The target was a SET domain-containing protein from Palleronia.

Target sequence: MLLVKHFVSTSSIHNLGLFIGEAVIKDCPIWRFEPEYDVEIPETILDEFDDTLRHLVLDCAEYFSDRRIYRLGNDADIFMNHSETPNLIDLGDVMIAARDIAVGEELTCDYRKVHVANYRPPGERVLEIPPP

Starting minibinder sequence: GSAEKFRELLKQPLTAEERRSLFSLFVLAKEGLSRDHFEVAARPFLERGVPLDEVIAYIEEEAGVKVPPDSR

In silico complex, binder last:
Amino acid sequence: MLLVKHFVSTSSIHNLGLFIGEAVIKDCPIWRFEPEYDVEIPETILDEFDDTLRHLVLDCAEYFSDRRIYRLGNDADIFMNHSETPNLIDLGDVMIAARDIAVGEELTCDYRKVHVANYRPPGERVLEIPPP
Amino acid sequence: GSAEKFRELLKQPLTAEERRSLFSLFVLAKEGLSRDHFEVAARPFLERGVPLDEVIAYIEEEAGVKVPPDSR
């Protein structure tokens, strides 16, 4: 769940992006996992899904290998794009500002560090970072 | 049907990009975002010749929502 004023708009990075609607200082919580709001899918039930839903999870969800779960976004947070120099840090259950962020900046994270389901280590082309 | 071309296309196997697009369109509907957002997110389908109005009609019908006009 996003904890700040935000909006979705056309991104210079990819497609649509997530933008902050207020200024925040470094370490400010920007996003937090909320069990009654956000979706977690245990890996063990994925085979019970039909092919369409299973591919949706594999294509779109973030995978957490330590818990063997997928997190599928369900609000504007799914529009957060990848950056090599992100302004957010993912701590697992919360994302915080990596630096002061001015109103209207695009919010970004490093997809390699959030273990998107199709992500692989650098040097293997598995992460589907959208083309510019 | 107002979404006939799009529903027919969805009966065929979709690419990973098209599946991500479709997912994004349902999230836009849930967030109450407008036609201009849908146009950007639906690009893979628009490039295949599906009219935006058919994409929107499909999403409105399946999600039970009304898509607002451009956010302007």

All structures and effects on binding were computed rather than measured, and they may be mistaken.

The first step, His37Lys in the binder's third helix, ranked lower than the starting design. Histidine had packed against the target's Val8 and Leu16 and hydrogen-bonded to the Val8 backbone. With lysine, no reliable binding mode emerged, perhaps because a flexible, charged side chain suited this nonpolar patch poorly. The starting design remained the baseline.

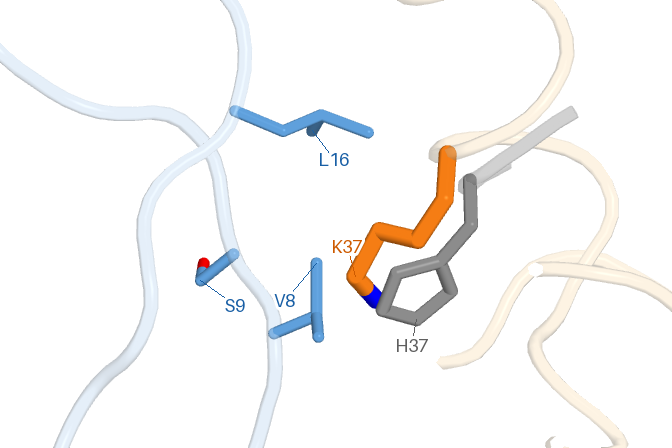
His37Lys is shown by target Val8, Ser9 and Leu16, with the old side chain gray, the new one orange and the target's residues blue. The close-ups each come from a single predicted structure, whose polar contacts are dashed; the text goes by what most predictions agree on, which may be fewer bonds.

Ala16Lys and Glu31Ile, both in the second helix, came out far ahead in the prediction. Alanine had only grazed target Asp59, whereas lysine lay against Asp59 and Glu128 and formed a salt bridge with the latter. Ile31 kept glutamate's contact with target Asp75 and added Ala76. Binder Arg20 also gained a hydrogen bond to the Asp59 backbone, and Lys30 settled against target Asn74. Both substitutions plausibly suited an acidic surface, one adding positive charge and the other removing negative charge, though their effects could not be separated. Both entered the baseline.

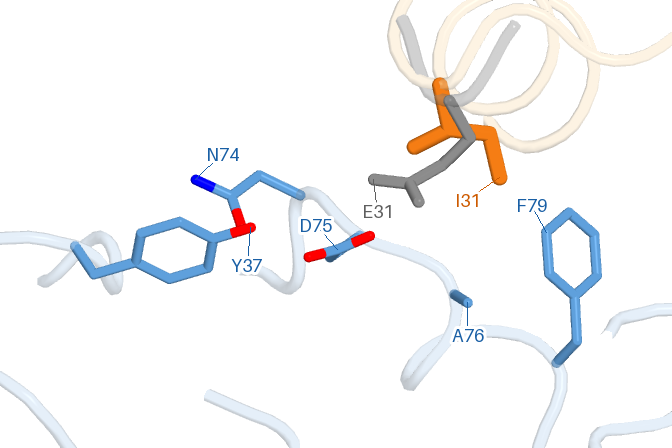
Glu31Ile is shown with target Asn74, Asp75 and Ala76.

Lys16Arg, Phe23Tyr and Ile31Ala together ranked far lower, and the binder could not be placed with confidence. Phe23 had sat among the target's Leu56, Cys60, Leu72 and Ile78, where an added hydroxyl may have lacked room. Arginine preserved the charge near Glu128 but changed its shape, and alanine offered less surface to Asp75 and Ala76. Any of these could have mattered.

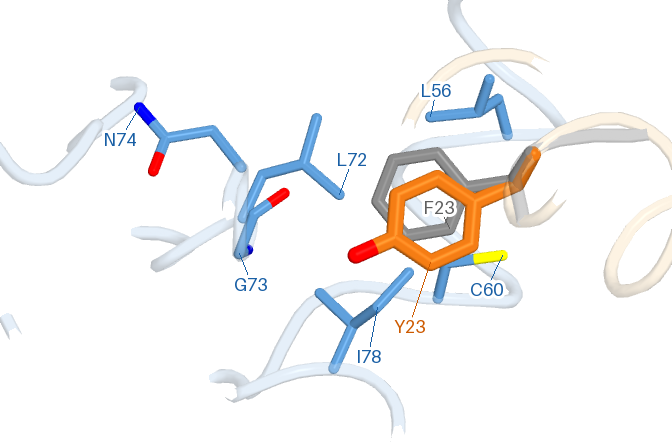
Phe23Tyr is shown among target Leu56, Cys60, Leu72 and Ile78.

The next step combined Val27Gln, Val40Asn and Ala41His and was expected to give a much weaker binder. Val27 had rested on target Asn74, Asp75 and Ile78. In the third helix, Val40 had packed on target Asn15 and Leu16, which Ala41 only brushed. The new complex was too uncertain to interpret, but making compact nonpolar residues polar or bulky probably disturbed a close fit.

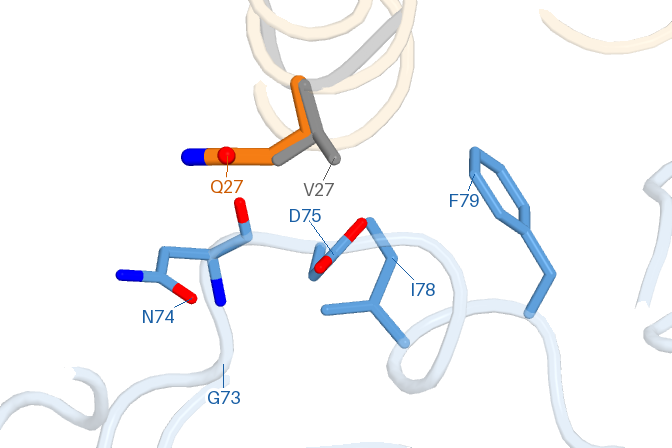
Val27Gln is shown beside target Asn74, Asp75, Ile78 and Phe79.

With Leu28Lys, Leu33Tyr and His37Tyr, the design fell far behind in the prediction and had no dependable docking position. Leu28 had covered target Leu16 and Phe79, while Leu33, in a loop, had joined His37 against target Val8. A charge on this greasy surface, or crowding from the tyrosines, might explain the loss.

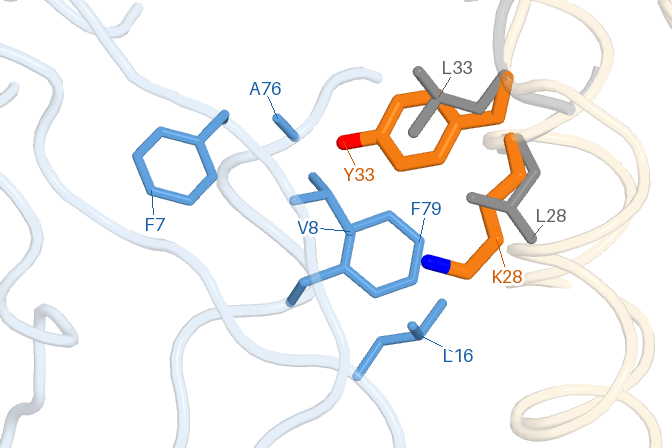
Leu28Lys and Leu33Tyr are shown near target Val8, Leu16 and Phe79.

Arg19Tyr alone ranked far below the baseline. From the second helix, arginine had packed on target His55 and made a salt bridge to Asp59. Neutral tyrosine could not supply that charge pairing, which may have mattered in this particular sequence, but the prediction was too unsure to show what it did instead.

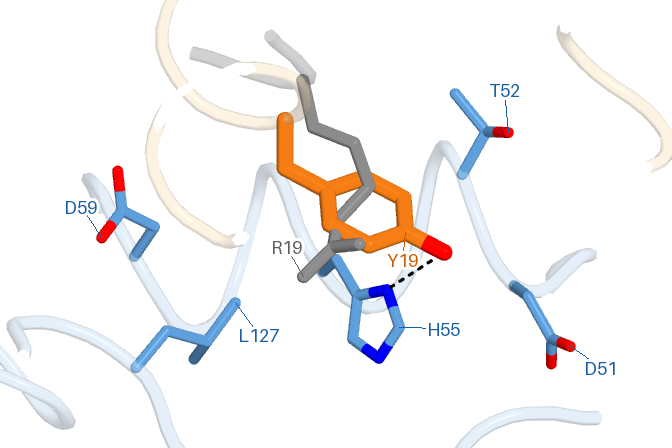
Arg19Tyr is shown by target Thr52, His55 and Asp59.

A much weaker binder was also expected from Lys16Glu, Lys30Glu and Ile31Ala. Lys16 had paired with target Glu128, Lys30 had hydrogen-bonded to the backbone of target Asn74, and Ile31 had leaned on Asp75 and Ala76. No clear arrangement survived. Reversing both charges near the target's acidic residues probably caused repulsion, although the shortened side chain at 31 could have contributed.

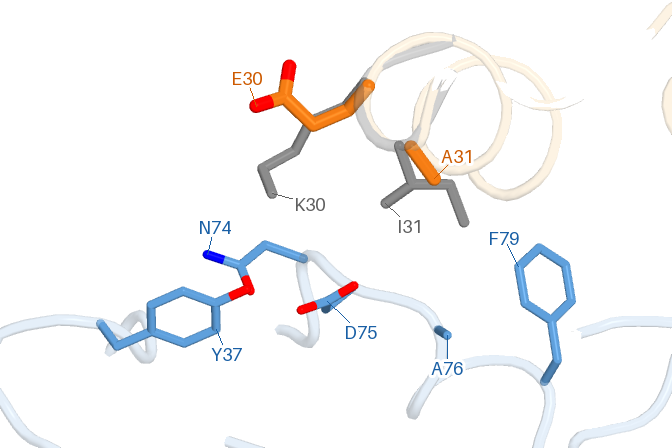
Lys30Glu and Ile31Ala are shown facing target Asn74, Asp75 and Ala76.

Leu28Glu came out far behind in the prediction, leaving the binder's position unresolved. Leucine had packed on target Leu16 and Phe79, neither of which could compensate a carboxylate for losing its surrounding water. This single substitution suggested that the site needed a nonpolar partner, consistent with the earlier variant containing Lys28.

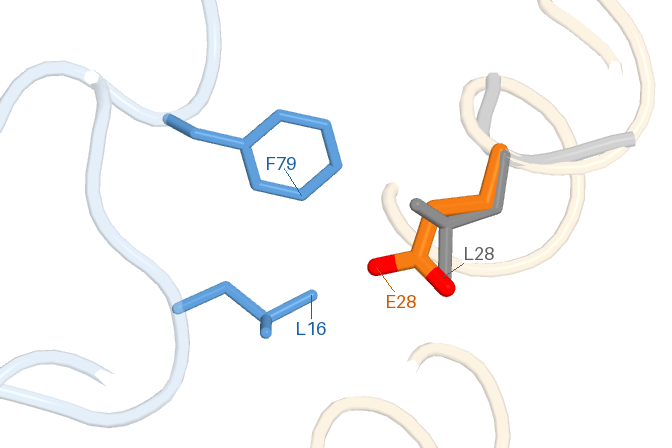
Leu28Glu is shown against target Leu16 and Phe79.

Ala41Glu likewise ranked far lower, with no trustworthy complex. Alanine had made only glancing contact with target Asn15 and Leu16, so little packing was there to lose. More likely, the space could not accommodate a longer, charged side chain. A residue that hardly touches its target can still be constrained by it.

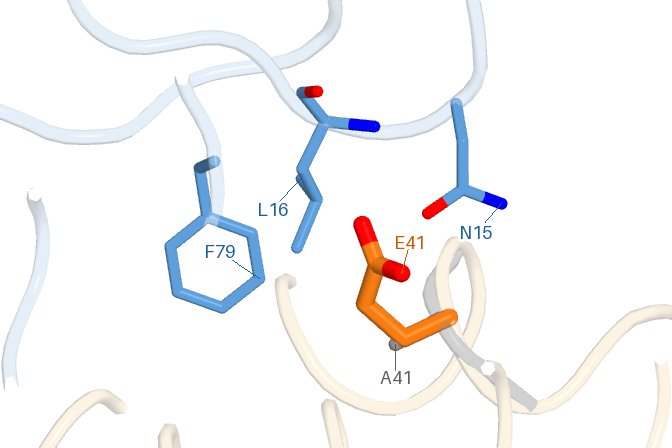
Ala41Glu is shown near target Asn15, Leu16 and Phe79.

Pairing Lys16Asp with Val40Ile was expected to weaken binding greatly, and the docking became uncertain. Aspartate put a negative charge where lysine had met target Asp59 and Glu128. Isoleucine added bulk where valine had fitted against target Asn15 and Leu16, with a backbone hydrogen bond to Asn15. Repulsion seemed the simpler explanation, but crowding was not excluded.

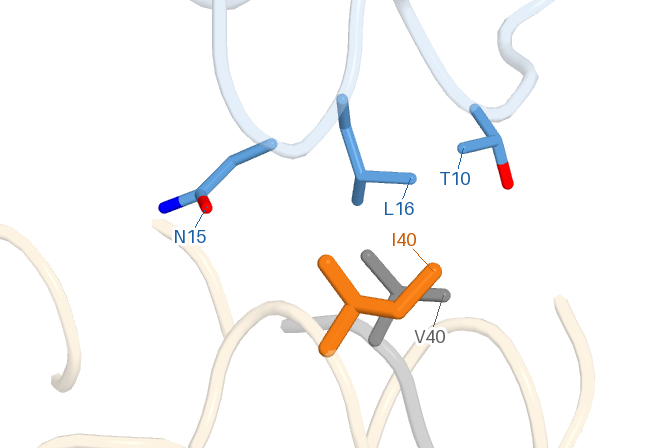
Val40Ile is shown with target Thr10, Asn15 and Leu16.

Phe23Ile with Lys30Leu ranked far lower and yielded no settled binding mode. Isoleucine, branched close to the backbone, may not have reached as far as phenylalanine toward target Cys60 and Leu72. Leucine had no side-chain donor to replace lysine's hydrogen bond to the Asn74 backbone.

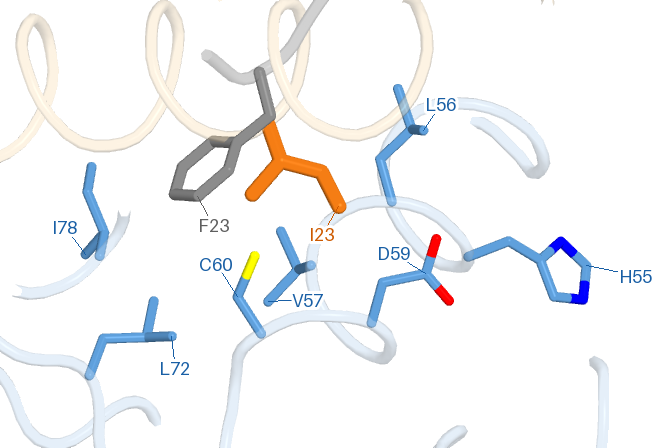
Phe23Ile is shown among target Leu56, Cys60, Leu72 and Ile78.

The step combining Arg20Met and Phe23Leu came out behind in the prediction. In the second helix, Met20 still touched target Cys60 but lacked arginine's hydrogen bond to the Asp59 backbone. Leu23 kept target Leu56, Leu72 and Ile78 but lost Cys60, and binder Lys16 slipped off Asp59. The interface thus held together, and these small uncompensated losses probably accounted for the decline.

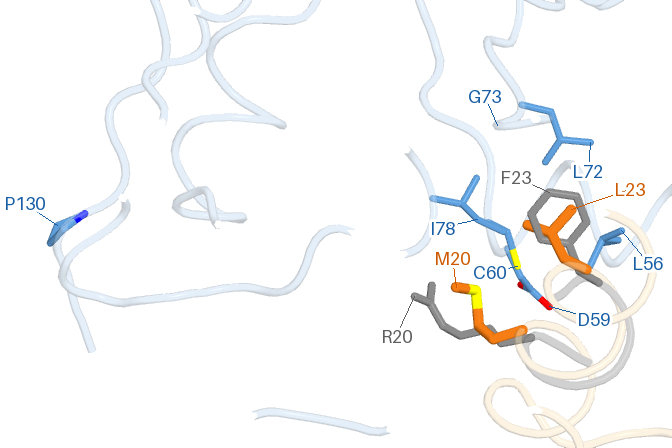
Arg20Met and Phe23Leu are shown by target Leu56, Asp59, Cys60, Leu72 and Ile78.

Ile31Glu and Phe38His made for a much weaker expected binder whose placement was unclear. Restoring glutamate at 31 returned a negative charge to the vicinity of target Asp75. Phe38, in the third helix, had no persistent contact with the target, so any effect from it may have come through the binder's own fold.

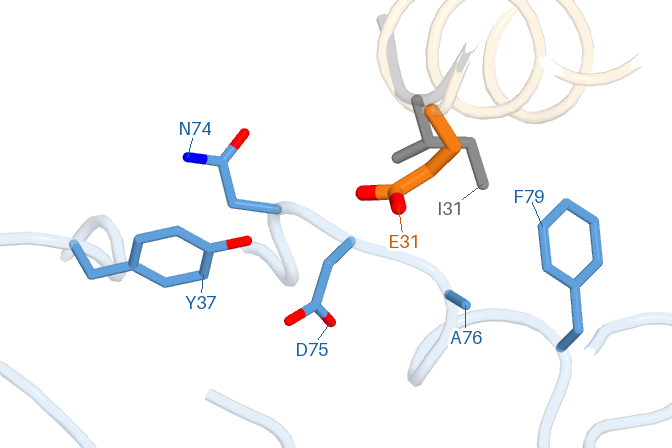
Ile31Glu is shown beside target Asp75, Ala76 and Phe79.

Phe23Arg, Lys30Arg and His37Asp ranked far below the baseline, again without a credible complex. Charges replaced both the ring that had contacted target Leu56, Leu72 and Ile78 and the histidine against Val8 and Leu16. Burying either was probably costly. Arginine at 30 could in principle still have bonded to target Asn74, but it was not tested alone.

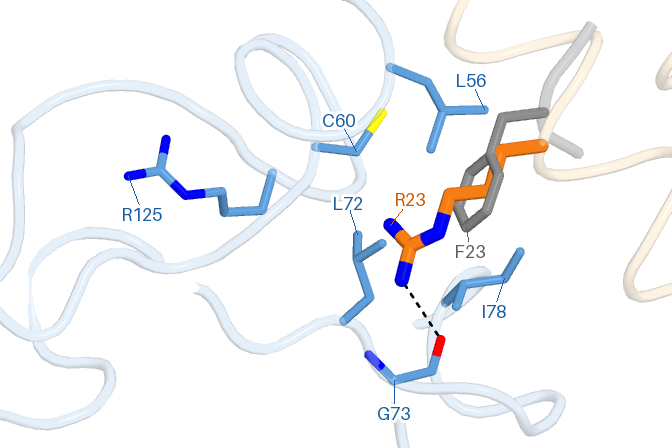
Phe23Arg is shown with target Leu56, Cys60, Leu72 and Ile78.

His37Leu came out ahead in the prediction. Leucine gave up histidine's hydrogen bond to the backbone of target Val8, kept the packing on Val8 and Leu16, and also touched Ser9. Nonpolar fit apparently counted for more here than the hydrogen bond, in keeping with the poorer results of the variants carrying lysine, aspartate or the larger tyrosine. Leu37 joined the baseline.

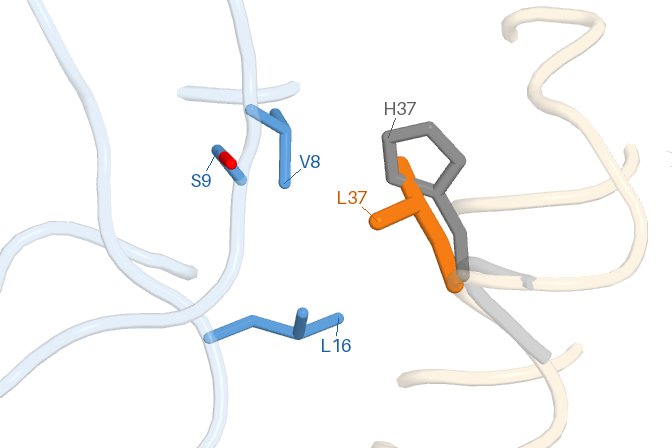
His37Leu is shown against target Val8, Ser9 and Leu16.

Arg19Tyr, Phe23Gln and Pro51Ser together were expected to give a stronger binder. Tyr19 traded the salt bridge for packing along target His55, Leu56 and Asp59. Gln23 lost Leu72 but kept Leu56, Cys60 and Ile78 and hydrogen-bonded to the backbone of target Gly73. Position 51, in a loop, had no lasting target contact before or after.

Elsewhere, binder Leu10 in the first helix gained a backbone hydrogen bond to target Thr52, Leu22 met Leu56, and Val27 reached Phe79. Arg20 lost its bond to Asp59, and Ile31 left Asp75 and Ala76. Since Arg19Tyr alone had ranked far lower in an earlier baseline, its effect seemed to depend on the surrounding sequence. Glutamine may have suited position 23 by combining packing with a well-placed hydrogen bond, but no substitution could be credited individually. All three were carried forward.

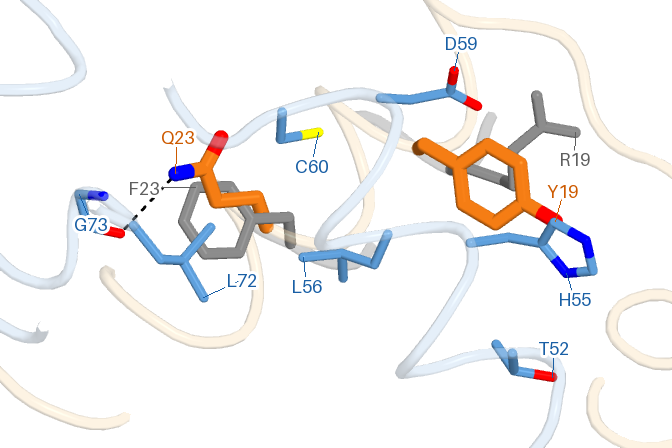
Arg19Tyr and Phe23Gln are shown with target His55, Leu56, Asp59, Cys60 and Gly73.

Lys16Tyr, Tyr19Leu and Gln23Met ranked far lower, and the binder's location became doubtful. This step removed the positive charge beside target Glu128, the ring lying along His55 and Leu56, and the amide bonded to Gly73. Nonpolar surface alone apparently could not replace that combination.

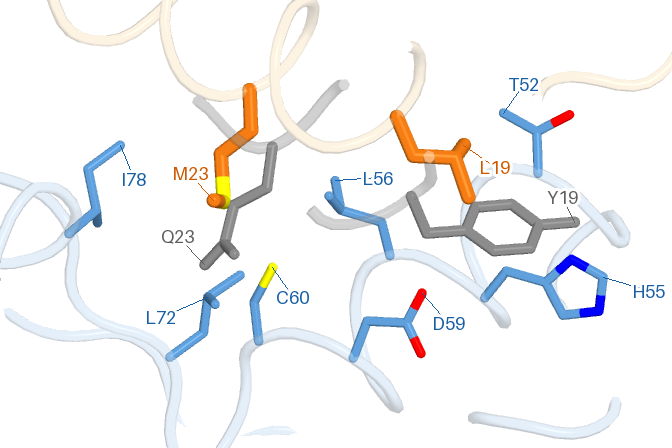
Tyr19Leu and Gln23Met are shown near target His55, Leu56, Asp59, Cys60 and Ile78.

Lys16Val with Leu37Thr came out far behind in the prediction, and the binder shifted on the target. Lysine had touched target Glu128, but valine made no consistent contact. Threonine lost leucine's packing on target Val8 and merely skimmed Leu16. Shortening side chains at both ends of the interface probably loosened its anchoring.

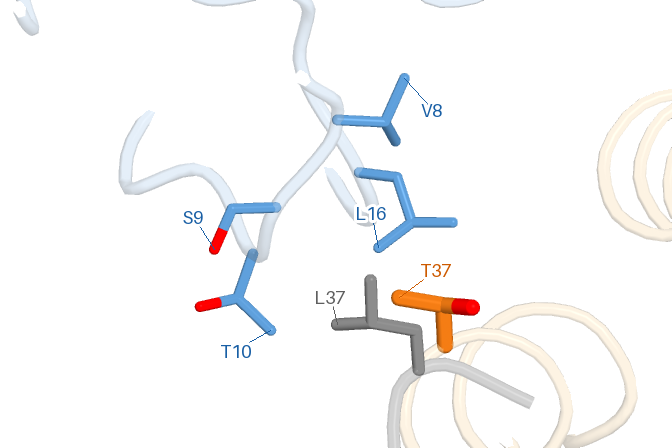
Leu37Thr is shown by target Val8, Ser9, Thr10 and Leu16.

The best design overall carried Ala16Lys, Arg19Tyr, Phe23Gln, Glu31Ile, His37Leu and Pro51Ser. It ranked far higher than the start, and its interface was predicted with confidence.

Final sequence: GSAEKFRELLKQPLTKEEYRSLQSLFVLAKIGLSRDLFEVAARPFLERGVSLDEVIAYIEEEAGVKVPPDSR

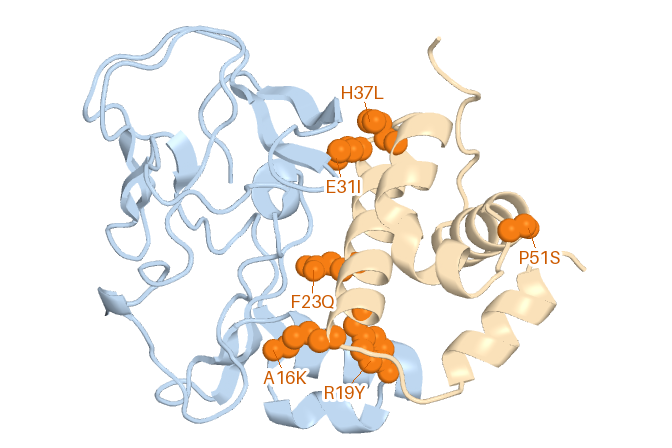
The whole final complex is shown with the target pale blue, the binder pale orange and the side chains that differ from the start as orange spheres.

The predictions favored compact nonpolar side chains over the target's Val8, Leu16, Ile78 and Phe79, supplied by the binder's Val27, Leu28, Leu33, Leu37 and Val40, with a small alanine at 41. Along target His55, Leu56 and Cys60, they favored Tyr19 and Gln23 in combination, supported by Leu22. Hydrogen bonds tied Gln23 and Lys30 to the target backbone at Gly73 and Asn74, and the backbones of binder Leu10 and Val40 to target Thr52 and Asn15. Lysine at 16 suited the neighborhood of target Glu128, although that evidence came only from combined substitutions.

The clearest things to avoid, according to the predictions, were lysine at 37 and glutamate at 28 or 41, each of which put a charge near target Leu16. Combined substitutions also argued against acidic residues at 16, 30 and 31, near the target's own acidic side chains, and against shortening the residues at 16 and 37.